Researcher: The target is a bacterial ferredoxin, a small iron-sulfur electron carrier. What is the site like?

Modeller: It is mostly loops, with small hydrophobic side chains set among acidic ones.

Researcher: The target sequence is: MPYVITEPCIGVKDASCVDVCPVDCIHTADEAEMYYIDPDSCIDCSACVNVCPVDAIYSTYDMPAGQERFEEVNAAFFRDRP

The starting antibody Fv is: VH: QVQLQESGPGLVKPSETLSLTCTVSGGSISDSRYWWGWIRQPPGKGLEWIGSIFYSGITLYNPSLKSRVTISVDTSKNQFSLKMNSMTAADTAVYYCARDGKYSRRSGYYGGSMELAYWGQGTLVTVSS VL: QSALTQPPSVSGAPGQRVAISCTGSSANLGRHKYVHWYQQLPRTAPKLLIYGNSNRPSGVPDRFSGSQSGTSASLVITGLQPEDEADYFCQSWDSSLSAFVFGTGTKVTVL

Computed backbone of the complex, before any changes:
Amino acid sequence: MPYVITEPCIGVKDASCVDVCPVDCIHTADEAEMYYIDPDSCIDCSACVNVCPVDAIYSTYDMPAGQERFEEVNAAFFRDRP
Amino acid sequence: QVQLQESGPGLVKPSETLSLTCTVSGGSISDSRYWWGWIRQPPGKGLEWIGSIFYSGITLYNPSLKSRVTISVDTSKNQFSLKMNSMTAADTAVYYCARDGKYSRRSGYYGGSMELAYWGQGTLVTVSS
Amino acid sequence: QSALTQPPSVSGAPGQRVAISCTGSSANLGRHKYVHWYQQLPRTAPKLLIYGNSNRPSGVPDRFSGSQSGTSASLVITGLQPEDEADYFCQSWDSSLSAFVFGTGTKVTVL
């Protein structure tokens, strides 16, 4: 199950997770409010979890209560990209 | 400026285990921005990624080699290592260590893994009886 | 068979333009994938030449340029110099092989 970036990333957009992703599956856009993990490309290595300064990143197995919608938020970013 | 240097034996007998160490200087192996990789090149041939390690011990392996490869890190020595079992003549190659990670951040560029800007000089490993 | 295929060789006279193709698939090139290029002089380690499809590291002359379109990438050398005689490799992540892959390599010969 892939990892998901959740609400604490909104308005922060710290790029530490991008730096550590071994497969370049973490993206954003200038107009976007957070970073997003591509669920189709994520290899479940978990390296991004410990580098996030706001603890925004979880596996889908460990999603905090109230953050479940971010699974779709991350996936939708990549479906709508050109 | 970060520098990498491979060390280990240049000759390995068939069926034996290769052990190589990469010593990192001018930078820290515990830098969370980077993974540390092993790449090999048979003489006159192309490059093959063997695997990469994050300082916490998280590893990625080329699936074609995974069954006989172990990569480890020793942060106290600023080193990472390659162990490859069951060596054959097909494993004769120059072995490189390299820093795996983003070269530079720029607007509009959000990838950055496997941008191998820093390589060791390489060490030839010959598998021969 | 090779995930990233390059022509085995290209050649040009000093001052001319050469182009090196890197042909892949949606698993390793295309949307959401980056290609990197390496120059390898004889008996030396590879050197990062182009990263993220088209960006030059510090110290790489602007006569080297990279591009990516569809499932193909290209490295172009303009104003070819004798010191550009080397092997060139493309590299990307291949999601179907779950591996970083390098292209088959191209030897550039300066005539």

Modeller: Numbering is sequential along each chain. HC and LC mark the antibody's heavy and light chains; unmarked residues are the target's. Every structure and binding verdict here is computed, not measured.

Researcher: One candidate has arginine in place of HC Phe54, which rests on Val20 and Ala47, and glutamate in place of HC Gly111, which grazes Asp24. Gain or loss?

Modeller: A large predicted loss, with no reliable pose. Either charge could be responsible: arginine faces a hydrophobic patch, and glutamate an acid.

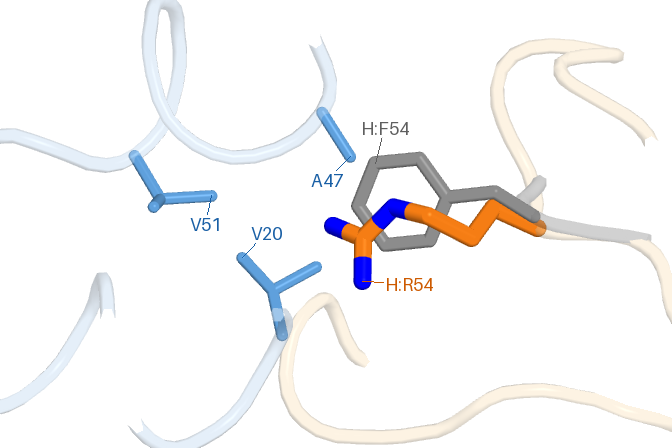
Arginine in place of HC Phe54 near Val20, Ala47 and Val51, overlaid on the earlier pose, with the old side chain gray, the new orange and target residues blue. The close-ups each come from a single predicted structure, whose polar contacts are dashed; the text counts only contacts that most of the models share.

Researcher: HC Trp35 hydrogen-bonds to Val20's backbone and covers Pro22, Cys45 and Ala47. HC Tyr110 lies against His27, Thr28 and Tyr35. With aspartate and phenylalanine respectively, is the binder worse?

Modeller: Yes, far worse in the prediction, and its placement is uncertain. Losing tryptophan's broad ring seems more drastic than losing a hydroxyl, but neither swap is isolated.

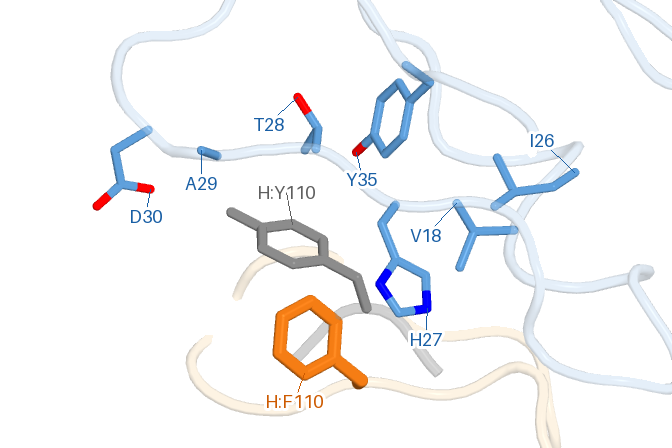
Phenylalanine in place of HC Tyr110 near His27, Thr28 and Tyr35, overlaid on the earlier pose.

Researcher: What is the impact of asparagine in place of HC Ser32, which brushes Val20 and Val51, plus glutamine in place of HC Gly112, whose backbone bonds to Asp24?

Modeller: Predicted binding drops sharply, with no trustworthy pose. Glycine may let that loop approach where a side chain cannot fit.

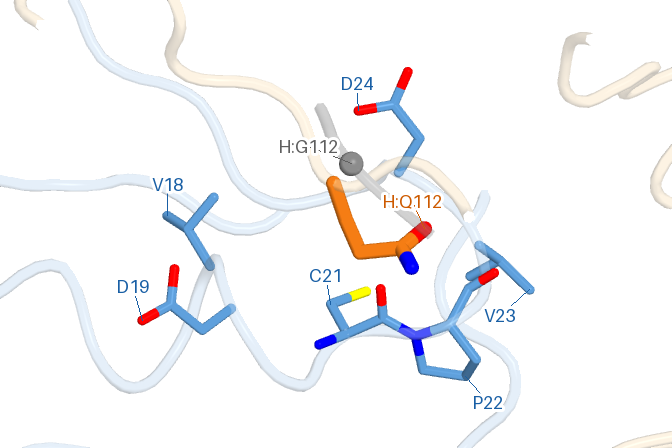
Glutamine in place of HC Gly112, with Pro22, Val23 and Asp24.

Researcher: Is binding better with glutamate in place of that same HC Ser32, and proline in place of HC Arg105, which touches Ala15 and forms a salt bridge with Asp19?

Modeller: No, it is predicted to be about the same, so the working design stays. Glutamate leans on Val51, proline only skims Asp19, and HC Ser113 leaves Pro22. The salt bridge may be dispensable, or the changes may offset each other.

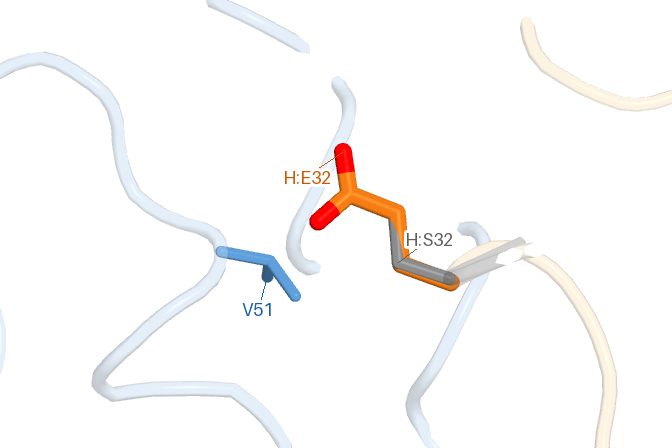
Glutamate in place of HC Ser32, beside Val51.

Researcher: Would tryptophan in place of HC Phe54, over Val20 and Ala47, and isoleucine in place of HC Gly112, by Asp24, be a gain or a loss?

Modeller: A heavy computed loss, without a dependable pose. Both add bulk, so crowding is plausible, and this again casts suspicion on replacing HC Gly112.

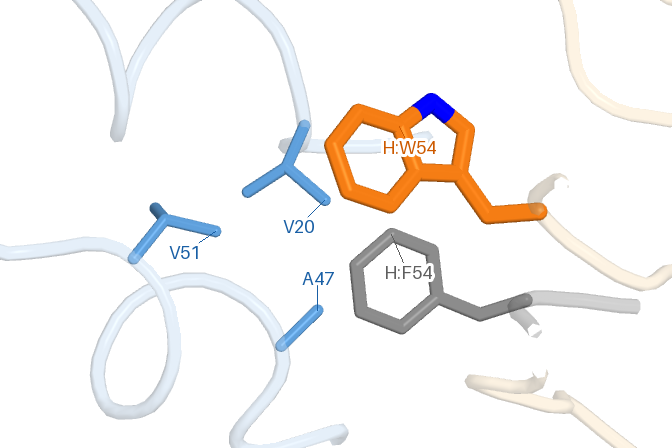
Tryptophan in place of HC Phe54, with Val20, Ala47 and Val51.

Researcher: Take leucine in place of that HC Phe54, and tyrosine in place of LC Trp93, which sits on Val23. Is this a worse binder?

Modeller: No, it is predicted to bind better and becomes the working design. Both smaller residues keep their predecessors' partners, though HC Trp35 loses Cys45. They may fit this surface more comfortably, but the credit cannot be divided.

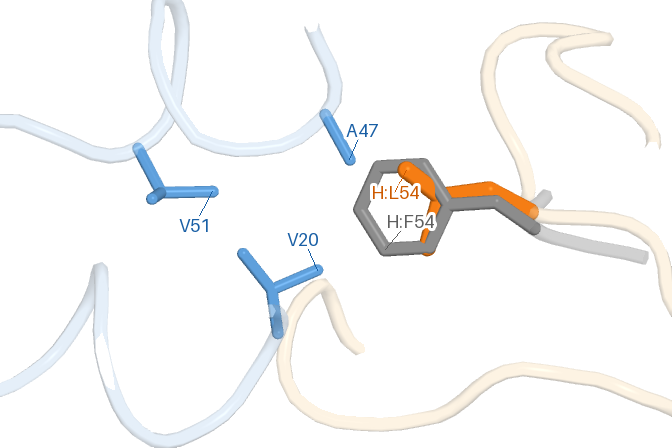
Leucine in place of HC Phe54, with Val20, Ala47 and Val51.

Researcher: What follows from arginine in place of HC Lys102, which lies against Asp19, and phenylalanine in place of HC Arg105, Asp19's salt-bridge partner?

Modeller: Modelled binding strength decreases. The new arginine reaches Pro22 and bonds to its backbone, while phenylalanine finds no lasting partner. HC Gly112 and HC Ser113 lose hydrogen bonds to Asp24, suggesting a disturbed loop.

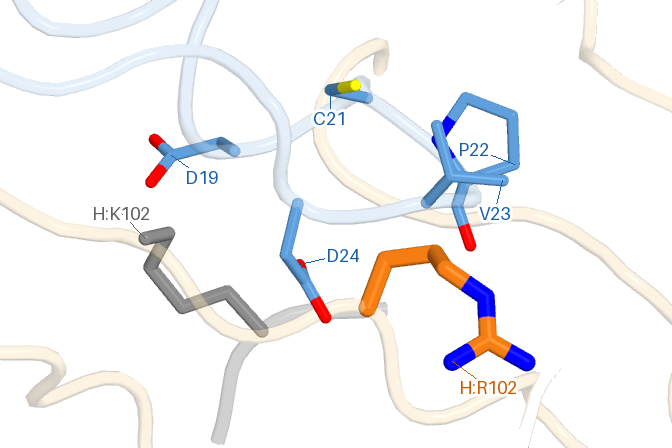
Arginine in place of HC Lys102 near Asp19, Pro22 and Asp24, with the old binder overlaid on the new pose.

Researcher: LC Arg31 bonds to the backbone of Phe78, Arg81 and Pro82, and LC Tyr34 just reaches Asp24. Is binding better with leucine and glutamate respectively?

Modeller: No, it is predicted to be worse. Leucine's side chain cannot make those bonds and loses contact. Glutamate probably repels Asp24, and HC Ser113 loses its bonds to that residue.

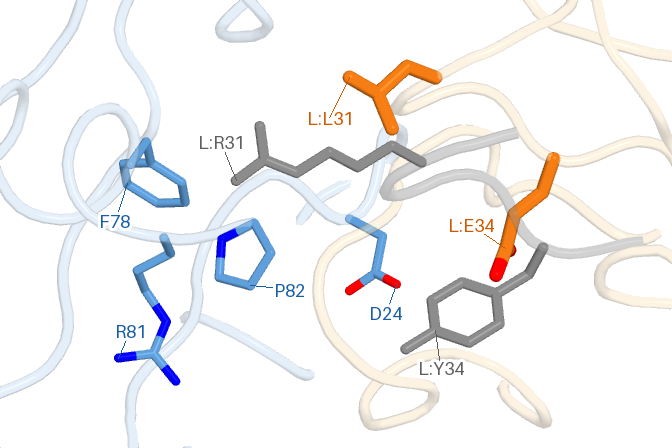
Leucine in place of LC Arg31 and glutamate in place of LC Tyr34, with Asp24, Phe78, Arg81 and Pro82.

Researcher: Consider isoleucine in place of HC Leu60, which touches Pro22 and Ile43, with glutamate in place of HC Gly111, beside Asp24. Gain or loss?

Modeller: A large predicted loss. The binder shifts, isoleucine keeps only Pro22, and glutamate bonds to Ser41 but sits near Asp38. Both candidates with this glutamate fare badly, which suggests a clash with the acidic surface.

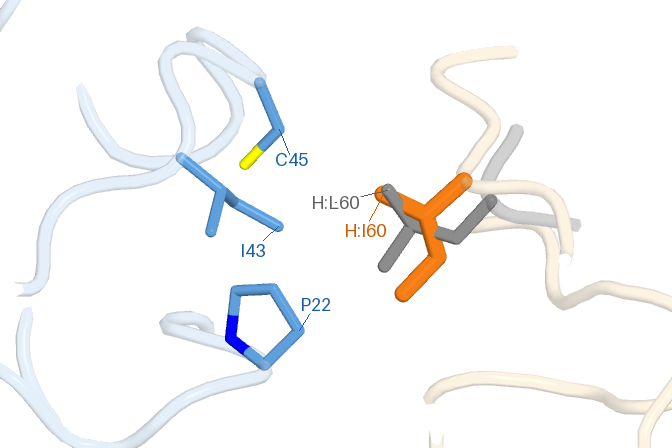
Isoleucine in place of HC Leu60, with Pro22, Ile43 and Cys45.

Researcher: HC Tyr110 now rests on His27 and Thr28, bonding to the latter's backbone, and LC Phe100 rests on Pro22. Is the binder worse with asparagine and threonine respectively?

Modeller: Yes, the prediction is worse. Asparagine only brushes its neighbours, and threonine loses Pro22. Both probably lack the reach and flat surface of a ring.

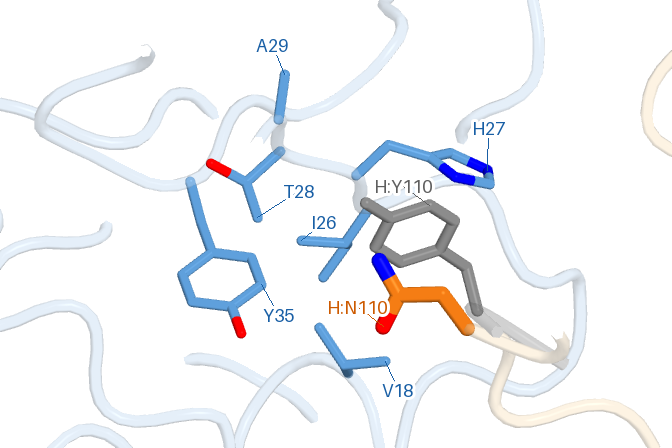
Asparagine in place of HC Tyr110, with Val18, His27 and Thr28.

Researcher: What is the effect of arginine in place of HC Ser32, at the edge of Val20 and Val51, and leucine in place of LC Phe100, on Pro22?

Modeller: Expected binding strength falls. Arginine gains Val51 and a bond to Asn50's backbone, but leucine loses Pro22, and hydrogen bonds to Asp24 disappear. Hydrophobicity alone seems insufficient at LC position 100.

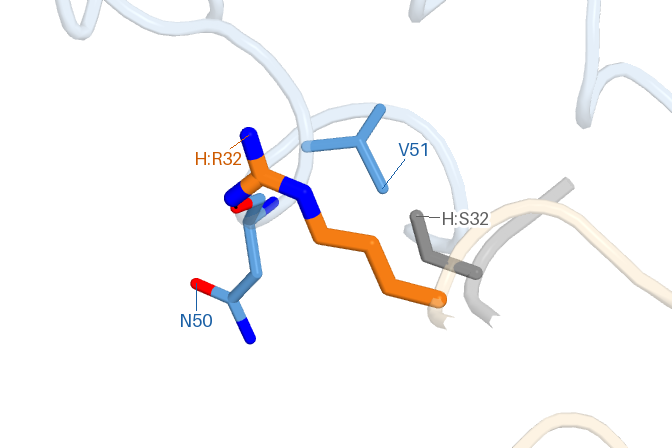
Arginine in place of HC Ser32, with Asn50 and Val51.

Researcher: Does it bind better with valine in place of HC Leu54, on Val20 and Ala47, and threonine in place of HC Ile58, also on Ala47?

Modeller: No, it is modelled as worse. Valine keeps only Val20, threonine touches Cys45 and Ala47, and HC Arg105 loses its salt bridge. Valine may be too short to span the patch.

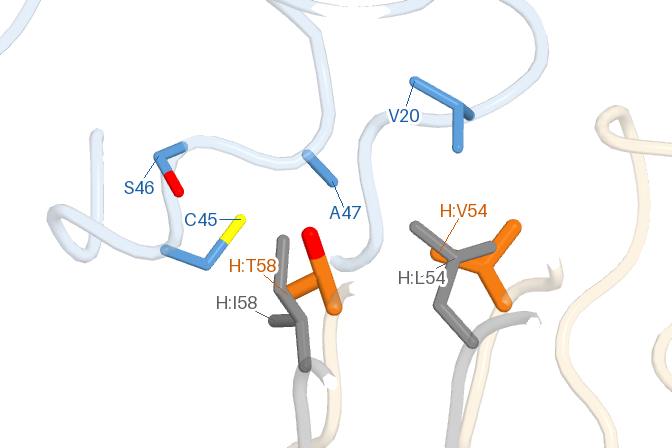
Valine in place of HC Leu54 and threonine in place of HC Ile58, with Val20, Cys45 and Ala47.

Researcher: Would serine in place of HC Gly101, which has no stable contact, and tyrosine in place of LC His32, which grazes Phe78, be a gain or a loss?

Modeller: A predicted gain, and both enter the working design. Tyrosine meets Val23 and Ser41, bonding to the latter's backbone. HC Gly111 gains a backbone bond to Asp24 as HC Ser113 loses its own. Tyrosine's reach is the visible explanation, though serine, still without contacts, could shape its loop.

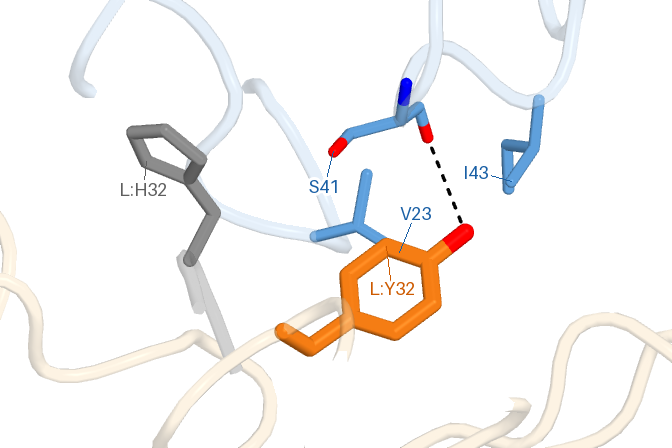
Tyrosine in place of LC His32 near Val23, Ser41 and Ile43, with the old binder overlaid on the new pose.

Researcher: With glutamine in place of HC Leu54, on Val20 and Ala47, and asparagine in place of LC Tyr93, now on Val23 and Ile43, is the binder worse?

Modeller: Yes, it is predicted to bind worse. The pose moves, glutamine scarcely meets its patch, and asparagine keeps only Val23. Polar amides probably suit these hydrophobic partners poorly.

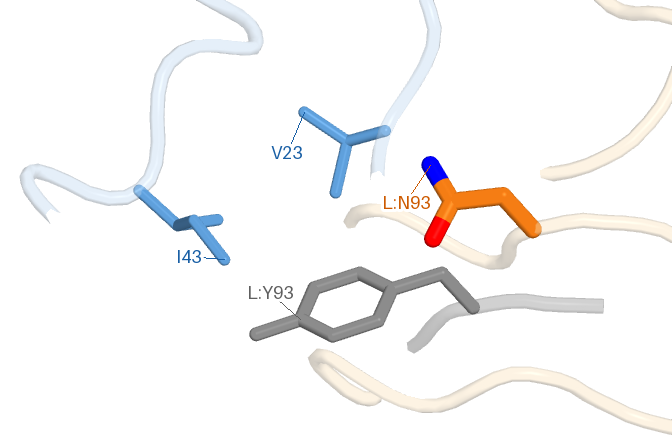
Asparagine in place of LC Tyr93, with Val23 and Ile43.

Researcher: HC Arg105 now touches Val18 and bonds to Asp19's backbone, while LC Arg31 bonds to Asp40's backbone. What is the impact of tyrosine and valine respectively?

Modeller: Computed binding strength decreases. Neither holds on to the target, and the binder shifts, taking LC Tyr32 toward His27, Phe78 and Arg81. Losing two long hydrogen-bond donors is a likely cause.

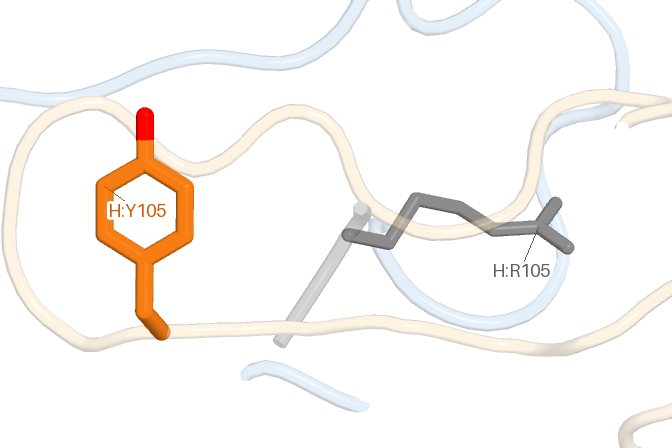
Tyrosine in place of HC Arg105, with the old binder overlaid on the new pose and no target residue close enough to draw.

Researcher: Is binding better with alanine in place of HC Glu115 and isoleucine in place of LC Leu29? Neither original has a steady target contact.

Modeller: Yes, it is predicted to be better, and both are kept. They make no steady contacts either, so any effect is presumably indirect. HC Tyr110 regains its bond to Thr28, HC Ser113 its backbone bond to Asp24, and LC Arg31 trades Asp40 for Arg81. Removing a negative charge may also help against an acidic target.

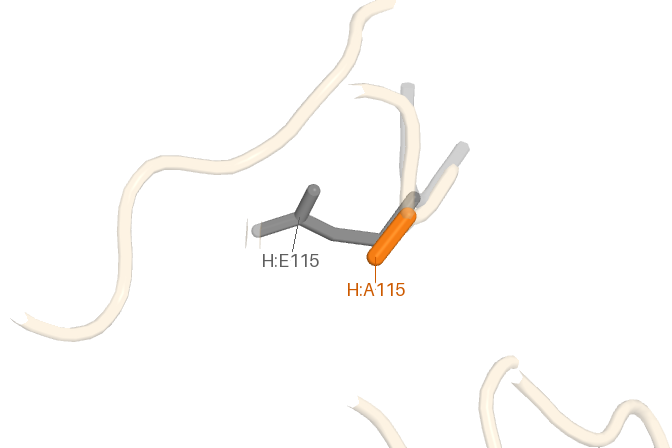
Alanine in place of HC Glu115, with no target residue close enough to draw.

Researcher: Which design is best overall?

Modeller: That one, with HC Leu54, HC Ser101, HC Ala115, LC Ile29, LC Tyr32 and LC Tyr93. It is predicted to bind far better than the start, though confidence in its interface is moderate.

Its sequence is: VH: QVQLQESGPGLVKPSETLSLTCTVSGGSISDSRYWWGWIRQPPGKGLEWIGSILYSGITLYNPSLKSRVTISVDTSKNQFSLKMNSMTAADTAVYYCARDSKYSRRSGYYGGSMALAYWGQGTLVTVSS VL: QSALTQPPSVSGAPGQRVAISCTGSSANIGRYKYVHWYQQLPRTAPKLLIYGNSNRPSGVPDRFSGSQSGTSASLVITGLQPEDEADYFCQSYDSSLSAFVFGTGTKVTVL

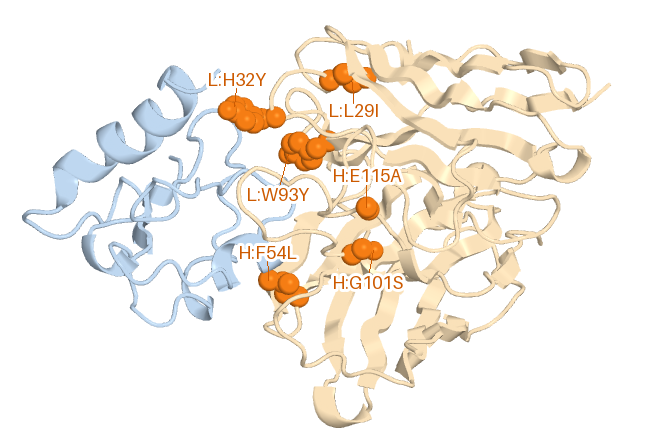
The final complex, with the target pale blue, the binder pale orange and side chains that differ from the start as orange spheres.

Researcher: So what does this target want from a binder?

Modeller: The swaps come in pairs, so individual preferences are inferences. The predictions favor hydrophobic cover for Pro22, Val23, Ile43 and Ala47: rings at HC Trp35, LC Tyr93 and LC Phe100, with leucines at HC positions 54 and 60. HC Tyr110 and LC Tyr32 supply rings around His27. Asp24 takes backbone hydrogen bonds from HC Gly111, HC Gly112 and HC Ser113, where the glycines seem best left alone.

Long, positive side chains suit the edges, with HC Lys102 and HC Arg105 at Asp19 and LC Arg31 at the target's tail, although proline at HC position 105 is tolerated in one pairing. The predictions disfavor acids near Asp24, bulk in the glycine stretch, aromatics at HC position 105, and short or polar replacements over the hydrophobic patch.